Substitutions in a nanobody designed against an archaeal SUI1 homolog

The target was the protein translation factor SUI1 homolog from the TACK group of archaea, and the binder was a nanobody (VHH).

Target sequence: MVGIEEALGERIKPFDEKEVFEELSKEEQVITIRLETTRWDKQLTIIEGINPKEVNLAELAKKLKTYCACGGTVKNNAIMLQGDHRHKVYDYLTKNGFSKSSITII

Starting nanobody: EVQLVESGGGLVQPGRSLTLSCAASGFTFGAVARGWYRQAPGKQRELVAAIRLSRTYYADSVKGRFTISRDNAKNSIYLQMNSLRPEDTALYYCARHILYDGDLDGVWGQGTQVTVSS

A model of the two together, with the target as the first chain:
């Protein structure tokens, strides 16, 4: 996805910059926030679907660890957080530019 | 607190190029939309280009001449302005926007002047 000018170029109403940013906010991938329980009965929050070419996962994981006050790591292009932080992760992502419609909590 | 600082403006002759930079602090990369605006004296501000993740927007008046880009490691966006014309003369400033529950908020830089004149 490279541009949205074609989608907007046939409109006859006055320019509305909000429409530009609405179109830019559409996600190309579904982001999944899921809970995994280990065999030791420890809970992990797993965030998948964020493209590492577009988002620095190590930096995002660092911010999520601080926000959730937990440990965690990045593995196989997924962010893994200690504990069940699914709702905090959802809150952080949506407040930092990720579309609610593109995030699924499992 | 998010702060945006533009640089790279100046006086250039028509047909020449300039690169504007906008460095940001205090927000998450990639998913946060960023844009370049311009405002000439007596005119309404104009969204010139915008970027979020790998998606871009350009105003018709600059398509093919201007290119927006992002460097997430430097928390910066850029505007490469080629084939500059006198009508491109304006105060250029960057913004970052978050669309949340249908509301578009914005944080704005103070701007850098671009003057295209013979």
């Amino acid at each position: 996805m490279v541009g949205i000018e074609e989608a907007l170029g046939e409109r006859i109403k006055p320019f509305d910059e909000k429409e530009v940013f609405e179109e830019l906010s559409k996600e190309e991938q579904v982001i999944t926030i899921r809970l995994e329980t280990t065999r030791w009965d420890k809970q992990l929050t797993i965030i998948e679907g964020i493209n590492p070419k577009e988002v620095n996962l190590a930096e995002l994981a660092k911010k999520l660890k601080t926000y959730c006050a937990c440990g965690g790591t990045v593995k196989n292009n997924a962010i893994m957080l200690q504990g069940d932080h699914r709702h905090k992760v959802y809150d952080y992502l949506t407040k930092n530019g990720f579309s609610k419609s593109s995030i699924t909590i499992i | 607190e998010v702060q945006l600082v533009e640089s790279g403006g100046g006086l250039v002759q028509p047909g020449r190029s300039l690169t504007l930079s906008c460095a940001a602090s205090g927000f998450t990369f990639g998913a946060v939309a960023r844009g370049w605006y311009r405002q000439a004296p007596g005119k309404q501000r104009e969204l010139v280009a915008a970027i979020r993740l790998s998606r871009t927007y350009y105003a018709d008046s600059v398509k093919g001449r201007f290119t927006i880009s992002r460097d997430n490691a430097k928390n910066s966006i850029y505007l490469q302005m080629n084939s500059l014309r006198p009508e491109d003369t304006a105060l250029y400033y960057c913004a970052r926007h978050i669309l949340y529950d249908g509301d578009l908020d914005g944080v704005w830089g103070q701007g850098t002047q671009v003057t295209v004149s013979s």

The site included a target helix carrying hydrophobic V20, F21 and L24, with acidic E17, E23 and E27 in or beside it. It extended to the target loop around E54 and to target N96, G97 and F98. Numbering ran sequentially along each chain and followed no antibody scheme. All structures were computed models, so every effect on binding was a prediction rather than a measurement. Each trial was made on the template, the best design up to that point.

Trial 1. With H97R in place, the target was predicted to be engaged about as well as by the template. In CDR3, H97 had rested against target F21, and arginine kept that contact while adding a salt bridge to target E17. Binder R45 lost its own bridge to E17, so one charge pair may simply have replaced another. The starting design remained the template.

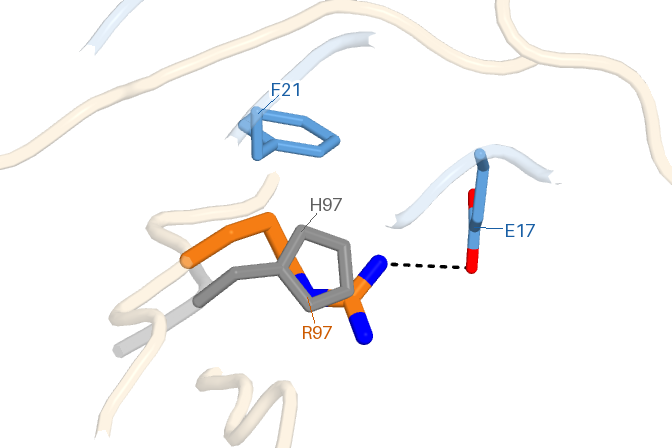
H97R beside target E17 and F21, with the old side chain in gray, the new one in orange and target residues in blue. Here and below, any dashes link polar atoms that lie close in one sampled model; the text goes by what most predictions agree on, which may be fewer bonds.

Trial 2. For S54V+L104V, predicted binding deteriorated sharply relative to the template. S54 in CDR2 had hydrogen-bonded to target E54, and L104 in CDR3 had lain against target K18 and F21. The variant could not be placed reliably on the target and was dropped. Valine lacks the serine hydroxyl, a possible cause, but this trial did not separate the two substitutions.

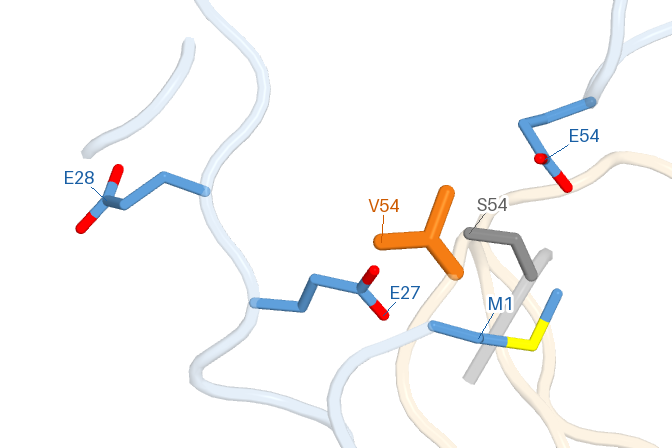
S54V with target M1, E27, E28 and E54.

Trial 3. L53F+H97F within the binding region favored modelled binding to the target. In CDR2, F53 kept the leucine's contact with target E54 and also reached target F98, a suitable partner for an aromatic ring. F97 gave up the histidine's contact with target F21 and only grazed target E17. Meanwhile, binder R52 gained a hydrogen bond to target S25 and a salt bridge to target E28. A better-seated CDR2 was a plausible explanation, although neither substitution was tested alone. Both entered the template.

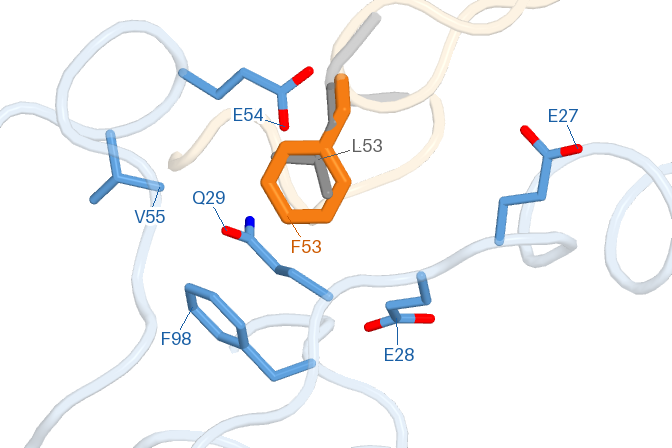
L53F among target E27, Q29, E54 and F98.

Trial 4. The R52L variant was predicted to bind far less strongly. R52 in CDR2 had touched target L24, hydrogen-bonded to target S25 and the G97 backbone, and paired with target E28. Leucine could supply neither the charge nor the hydrogen bonds, which probably explained why no dependable binding position emerged. Arginine was retained.

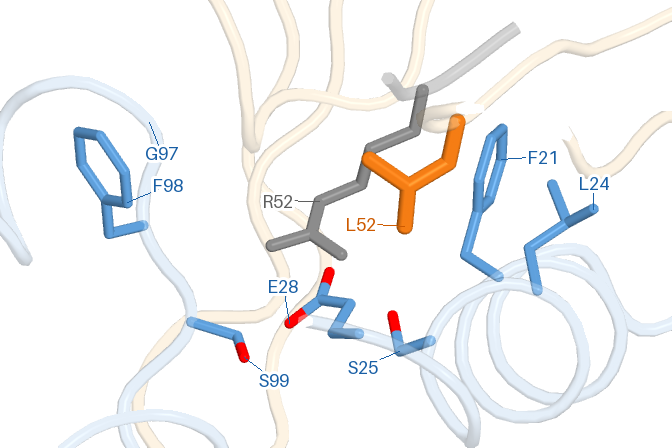
R52L with target L24, S25, E28 and G97.

Trial 5. With I98V+Y100I in place, computed engagement of the target roughly matched the template's. In CDR3, residue 98 exchanged contact with target K95 for target G97. Y100 had hydrogen-bonded to target D91 and leaned on target T94 and K95, whereas isoleucine found no lasting partner. Either those contacts mattered little or the substitutions offset each other. The pair was not adopted.

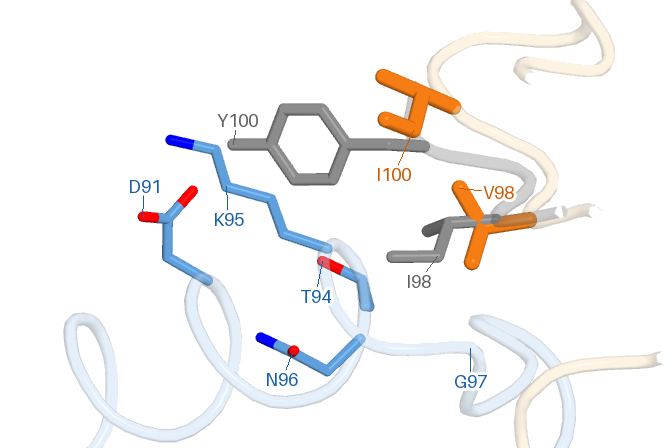
I98V+Y100I near target D91, T94, K95 and G97.

Trial 6. For F27L+L104V, predicted binding persisted essentially unchanged. In CDR1, leucine kept the contact of F27 with target K63 but not with target E59. V104 still touched target E17 and added target K18. Its tolerance here pointed toward S54V as the trouble in trial 2, though the template had changed since then. Neither substitution was kept.

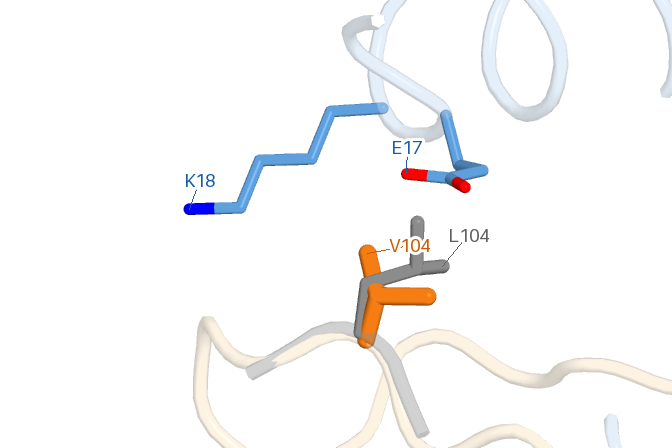
L104V beside target E17 and K18.

Trial 7. F27V in CDR1 had a roughly neutral influence on modelled binding. Valine met target E59 and K63 just as phenylalanine had, suggesting that this helix surface did not require a large ring. The template kept F27.

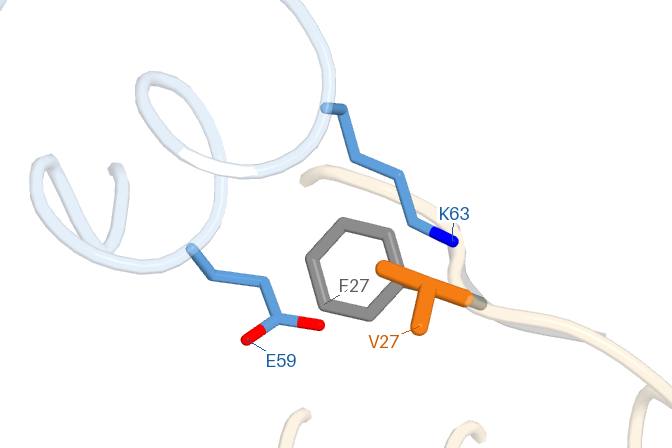
F27V beside target E59 and K63.

Trial 8. The R52N+T56W variant was expected to bind far less strongly. It yielded no trustworthy model of the complex and was discarded. Asparagine is polar but short and uncharged, and probably could not span target S25, E28 and G97 as arginine had. Binder T56 had only brushed target L24. A bulky tryptophan there might have added harm, but trial 4 showed that replacing R52 could be enough.

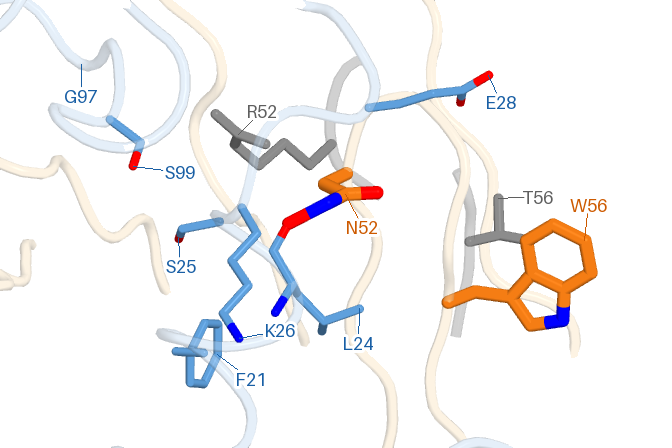
R52N+T56W with target L24, S25, E28 and G97.

Trial 9. With F27H+D101N in place, the target was engaged about as well as by the template in the prediction. H27 preserved the contacts with target E59 and K63, again suggesting a permissive position. In CDR3, N101 replaced a salt bridge to target K100 with a hydrogen bond, so the charge appeared dispensable. The template stayed as it was.

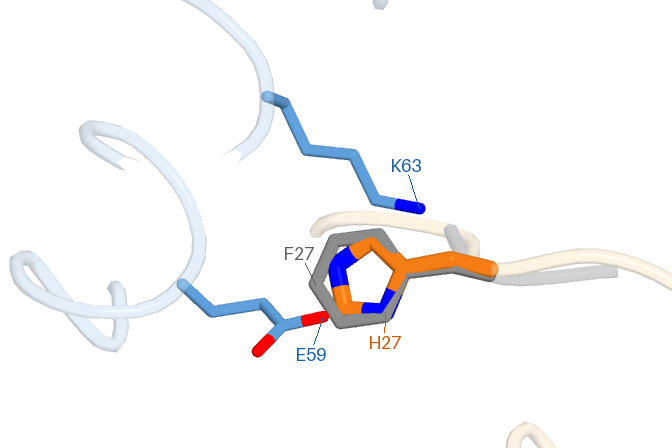
F27H beside target E59 and K63.

Trial 10. For A31Y, computed binding deteriorated relative to the template. The small CDR1 alanine had sat against target G97 and F98, while tyrosine touched target V55 and F98. Binder F53 lost target F98, and binder R52 traded its bonds to target S25 and E28 for the target's L24 backbone and E27. The added bulk seemed to disturb neighboring CDR2, and alanine was retained.

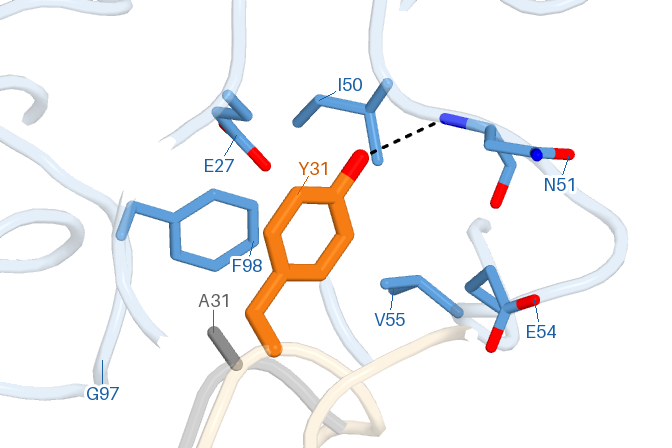
A31Y among target E54, V55, G97 and F98.

Trial 11. Y57N+I98R within the binding loops disfavored predicted binding. N57 in CDR2 still touched target V20, as tyrosine had. R98 lost the isoleucine's contact with target K95 and found no stable substitute, and binder R52 lost its hydrogen bond to target S25. A positive charge near that lysine may have been unwelcome, but the cost could not be assigned to either substitution. Both were dropped.

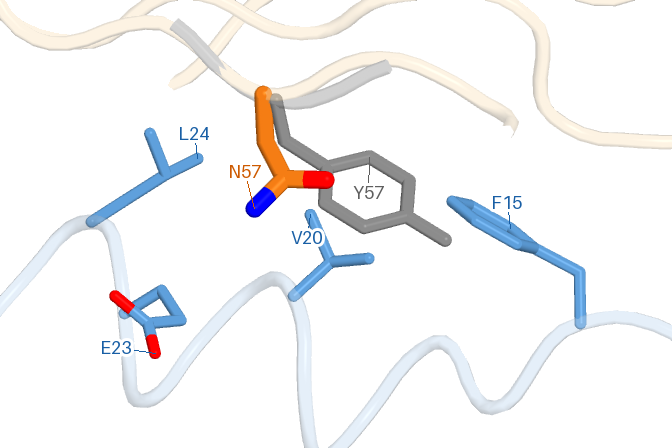
Y57N with target F15, V20, E23 and L24.

Trial 12. The G30R+A31N variant was predicted to bind less strongly. Glycine had skimmed target E54, and the much longer R30 made only glancing contacts along the same loop. N31, like tyrosine before it, exchanged target G97 for V55, and binder F53 again lost target F98. Binder S54 also lost its hydrogen bond to target E54. The repeated pattern suggested limited room at position 31, although G30R could have contributed. The pair was set aside.

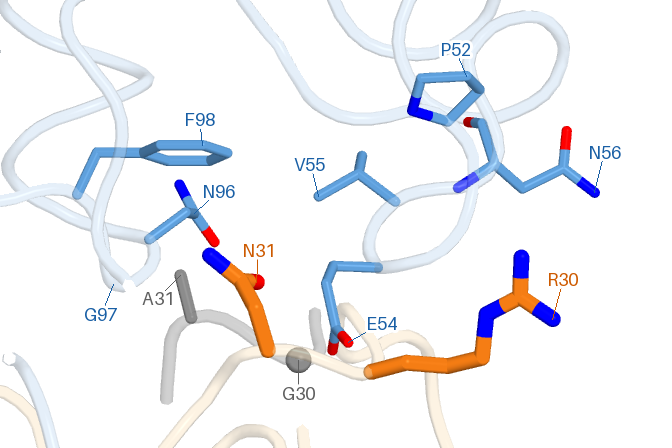
G30R+A31N with target E54, V55, G97 and F98.

Trial 13. With G30H+F53K in place, modelled engagement of the target was worse than the template's. H30, like glycine, hardly met the target loop around E54. K53 formed salt bridges to target E27 and E54 but surrendered the ring's contact with target F98. Binder R52 switched from target E28 to E27, and binder A31 lost target G97. The new charge pairs apparently did not repay these losses, and the template was unchanged.

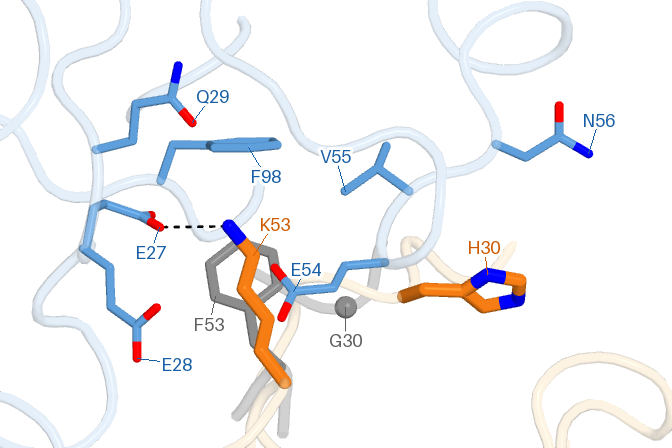
G30H+F53K with target E27, E54, N56 and F98.

Trial 14. For F29S+Y57V, predicted binding improved relative to the template. F29 in CDR1 had contacted target V55, L60, Y92 and N96, of which serine kept only V55. However, binder F27 reached target L60, and binder G30 formed a backbone-to-backbone hydrogen bond with target E54. Residue 57 moved from target V20 to target E23 and L24. Smaller side chains may have let the loops settle closer, though their separate shares were unknown. Both substitutions joined the template.

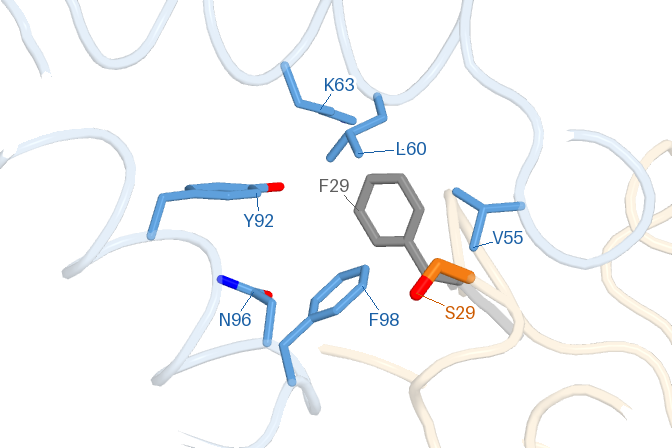
F29S among target V55, L60, Y92 and N96.

Trial 15. I98V in CDR3 favored computed binding to the target. Isoleucine had pressed against target N96 and G97, whereas valine only grazed target T94 through G97, so local contacts did not explain the gain. The binder shifted on the target: its R52 gained a hydrogen bond to the target L24 backbone, its S54 bonded to target E27, and its L99 reached target L24. Removing one carbon may have permitted this seating. The neutral result in trial 5 had involved an earlier template and a second substitution. I98V was carried forward.

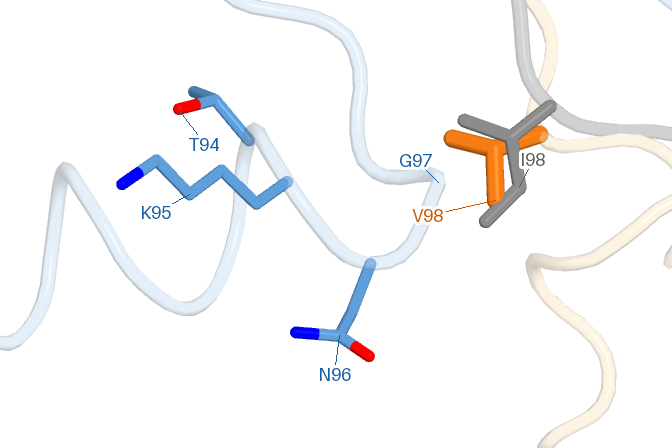
I98V with target T94, K95, N96 and G97, the old binder laid onto the new pose.

Trial 16. The V57Y+F97R variant was expected to bind less strongly. The restored tyrosine left target E23 and L24 for target F15 and V20. F97 had by now lain against target K13, P14 and F15, while arginine instead paired with target E17 and touched target F21. The binder shifted again, its R52 losing target E28 and its F53 losing target F98. Those losses plausibly outweighed the new salt bridge, but neither substitution could be blamed alone. Both were rejected.

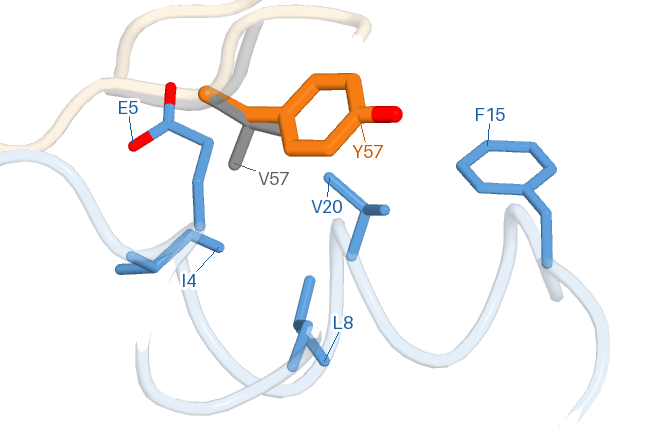
V57Y with target L8, F15 and V20, the old binder laid onto the new pose.

The best design was that of trial 15, carrying F29S+L53F+Y57V+H97F+I98V. It was predicted to bind far better than the starting nanobody, and its interface was modelled with confidence.

Final nanobody: EVQLVESGGGLVQPGRSLTLSCAASGFTSGAVARGWYRQAPGKQRELVAAIRFSRTVYADSVKGRFTISRDNAKNSIYLQMNSLRPEDTALYYCARFVLYDGDLDGVWGQGTQVTVSS

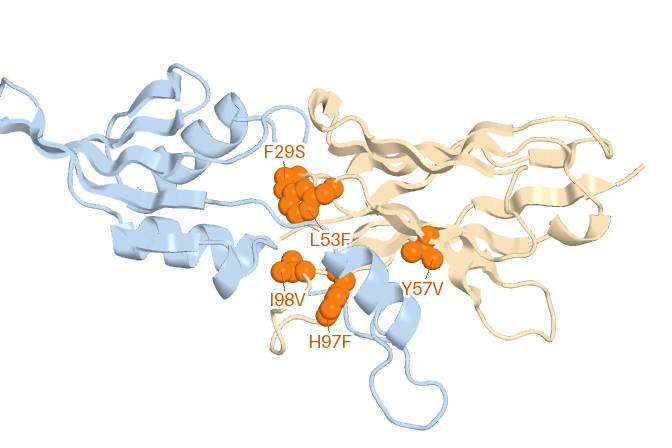
The whole final complex, with the target in pale blue, the binder in pale orange and side chains that differ from the start as orange spheres.

The predictions favored an interface centered on CDR2. The clearest requirement was arginine at binder position 52, which in the final model paired with target E28 and hydrogen-bonded to the backbone of target L24, E27 and G97. Beside it, the favored design had an aromatic ring at 53 against target F98, a hydroxyl at 54 for target E27, an arginine at 55 for target E23, and a compact valine at 57 against target L24. Binder F97 and framework Y37 covered target P14 and F15, while binder L99 and Y100 met target F21. Modest size was favored at binder positions 29, 31 and 98, as serine, alanine and valine, while position 27 accepted several side chains. Support for the choices at 29, 53, 54, 57 and 97 came only from paired substitutions, and 37, 55 and 99 were never varied. The predictions argued against replacing binder R52, enlarging binder A31, or giving up aromatic packing for additional salt bridges to the target's glutamates.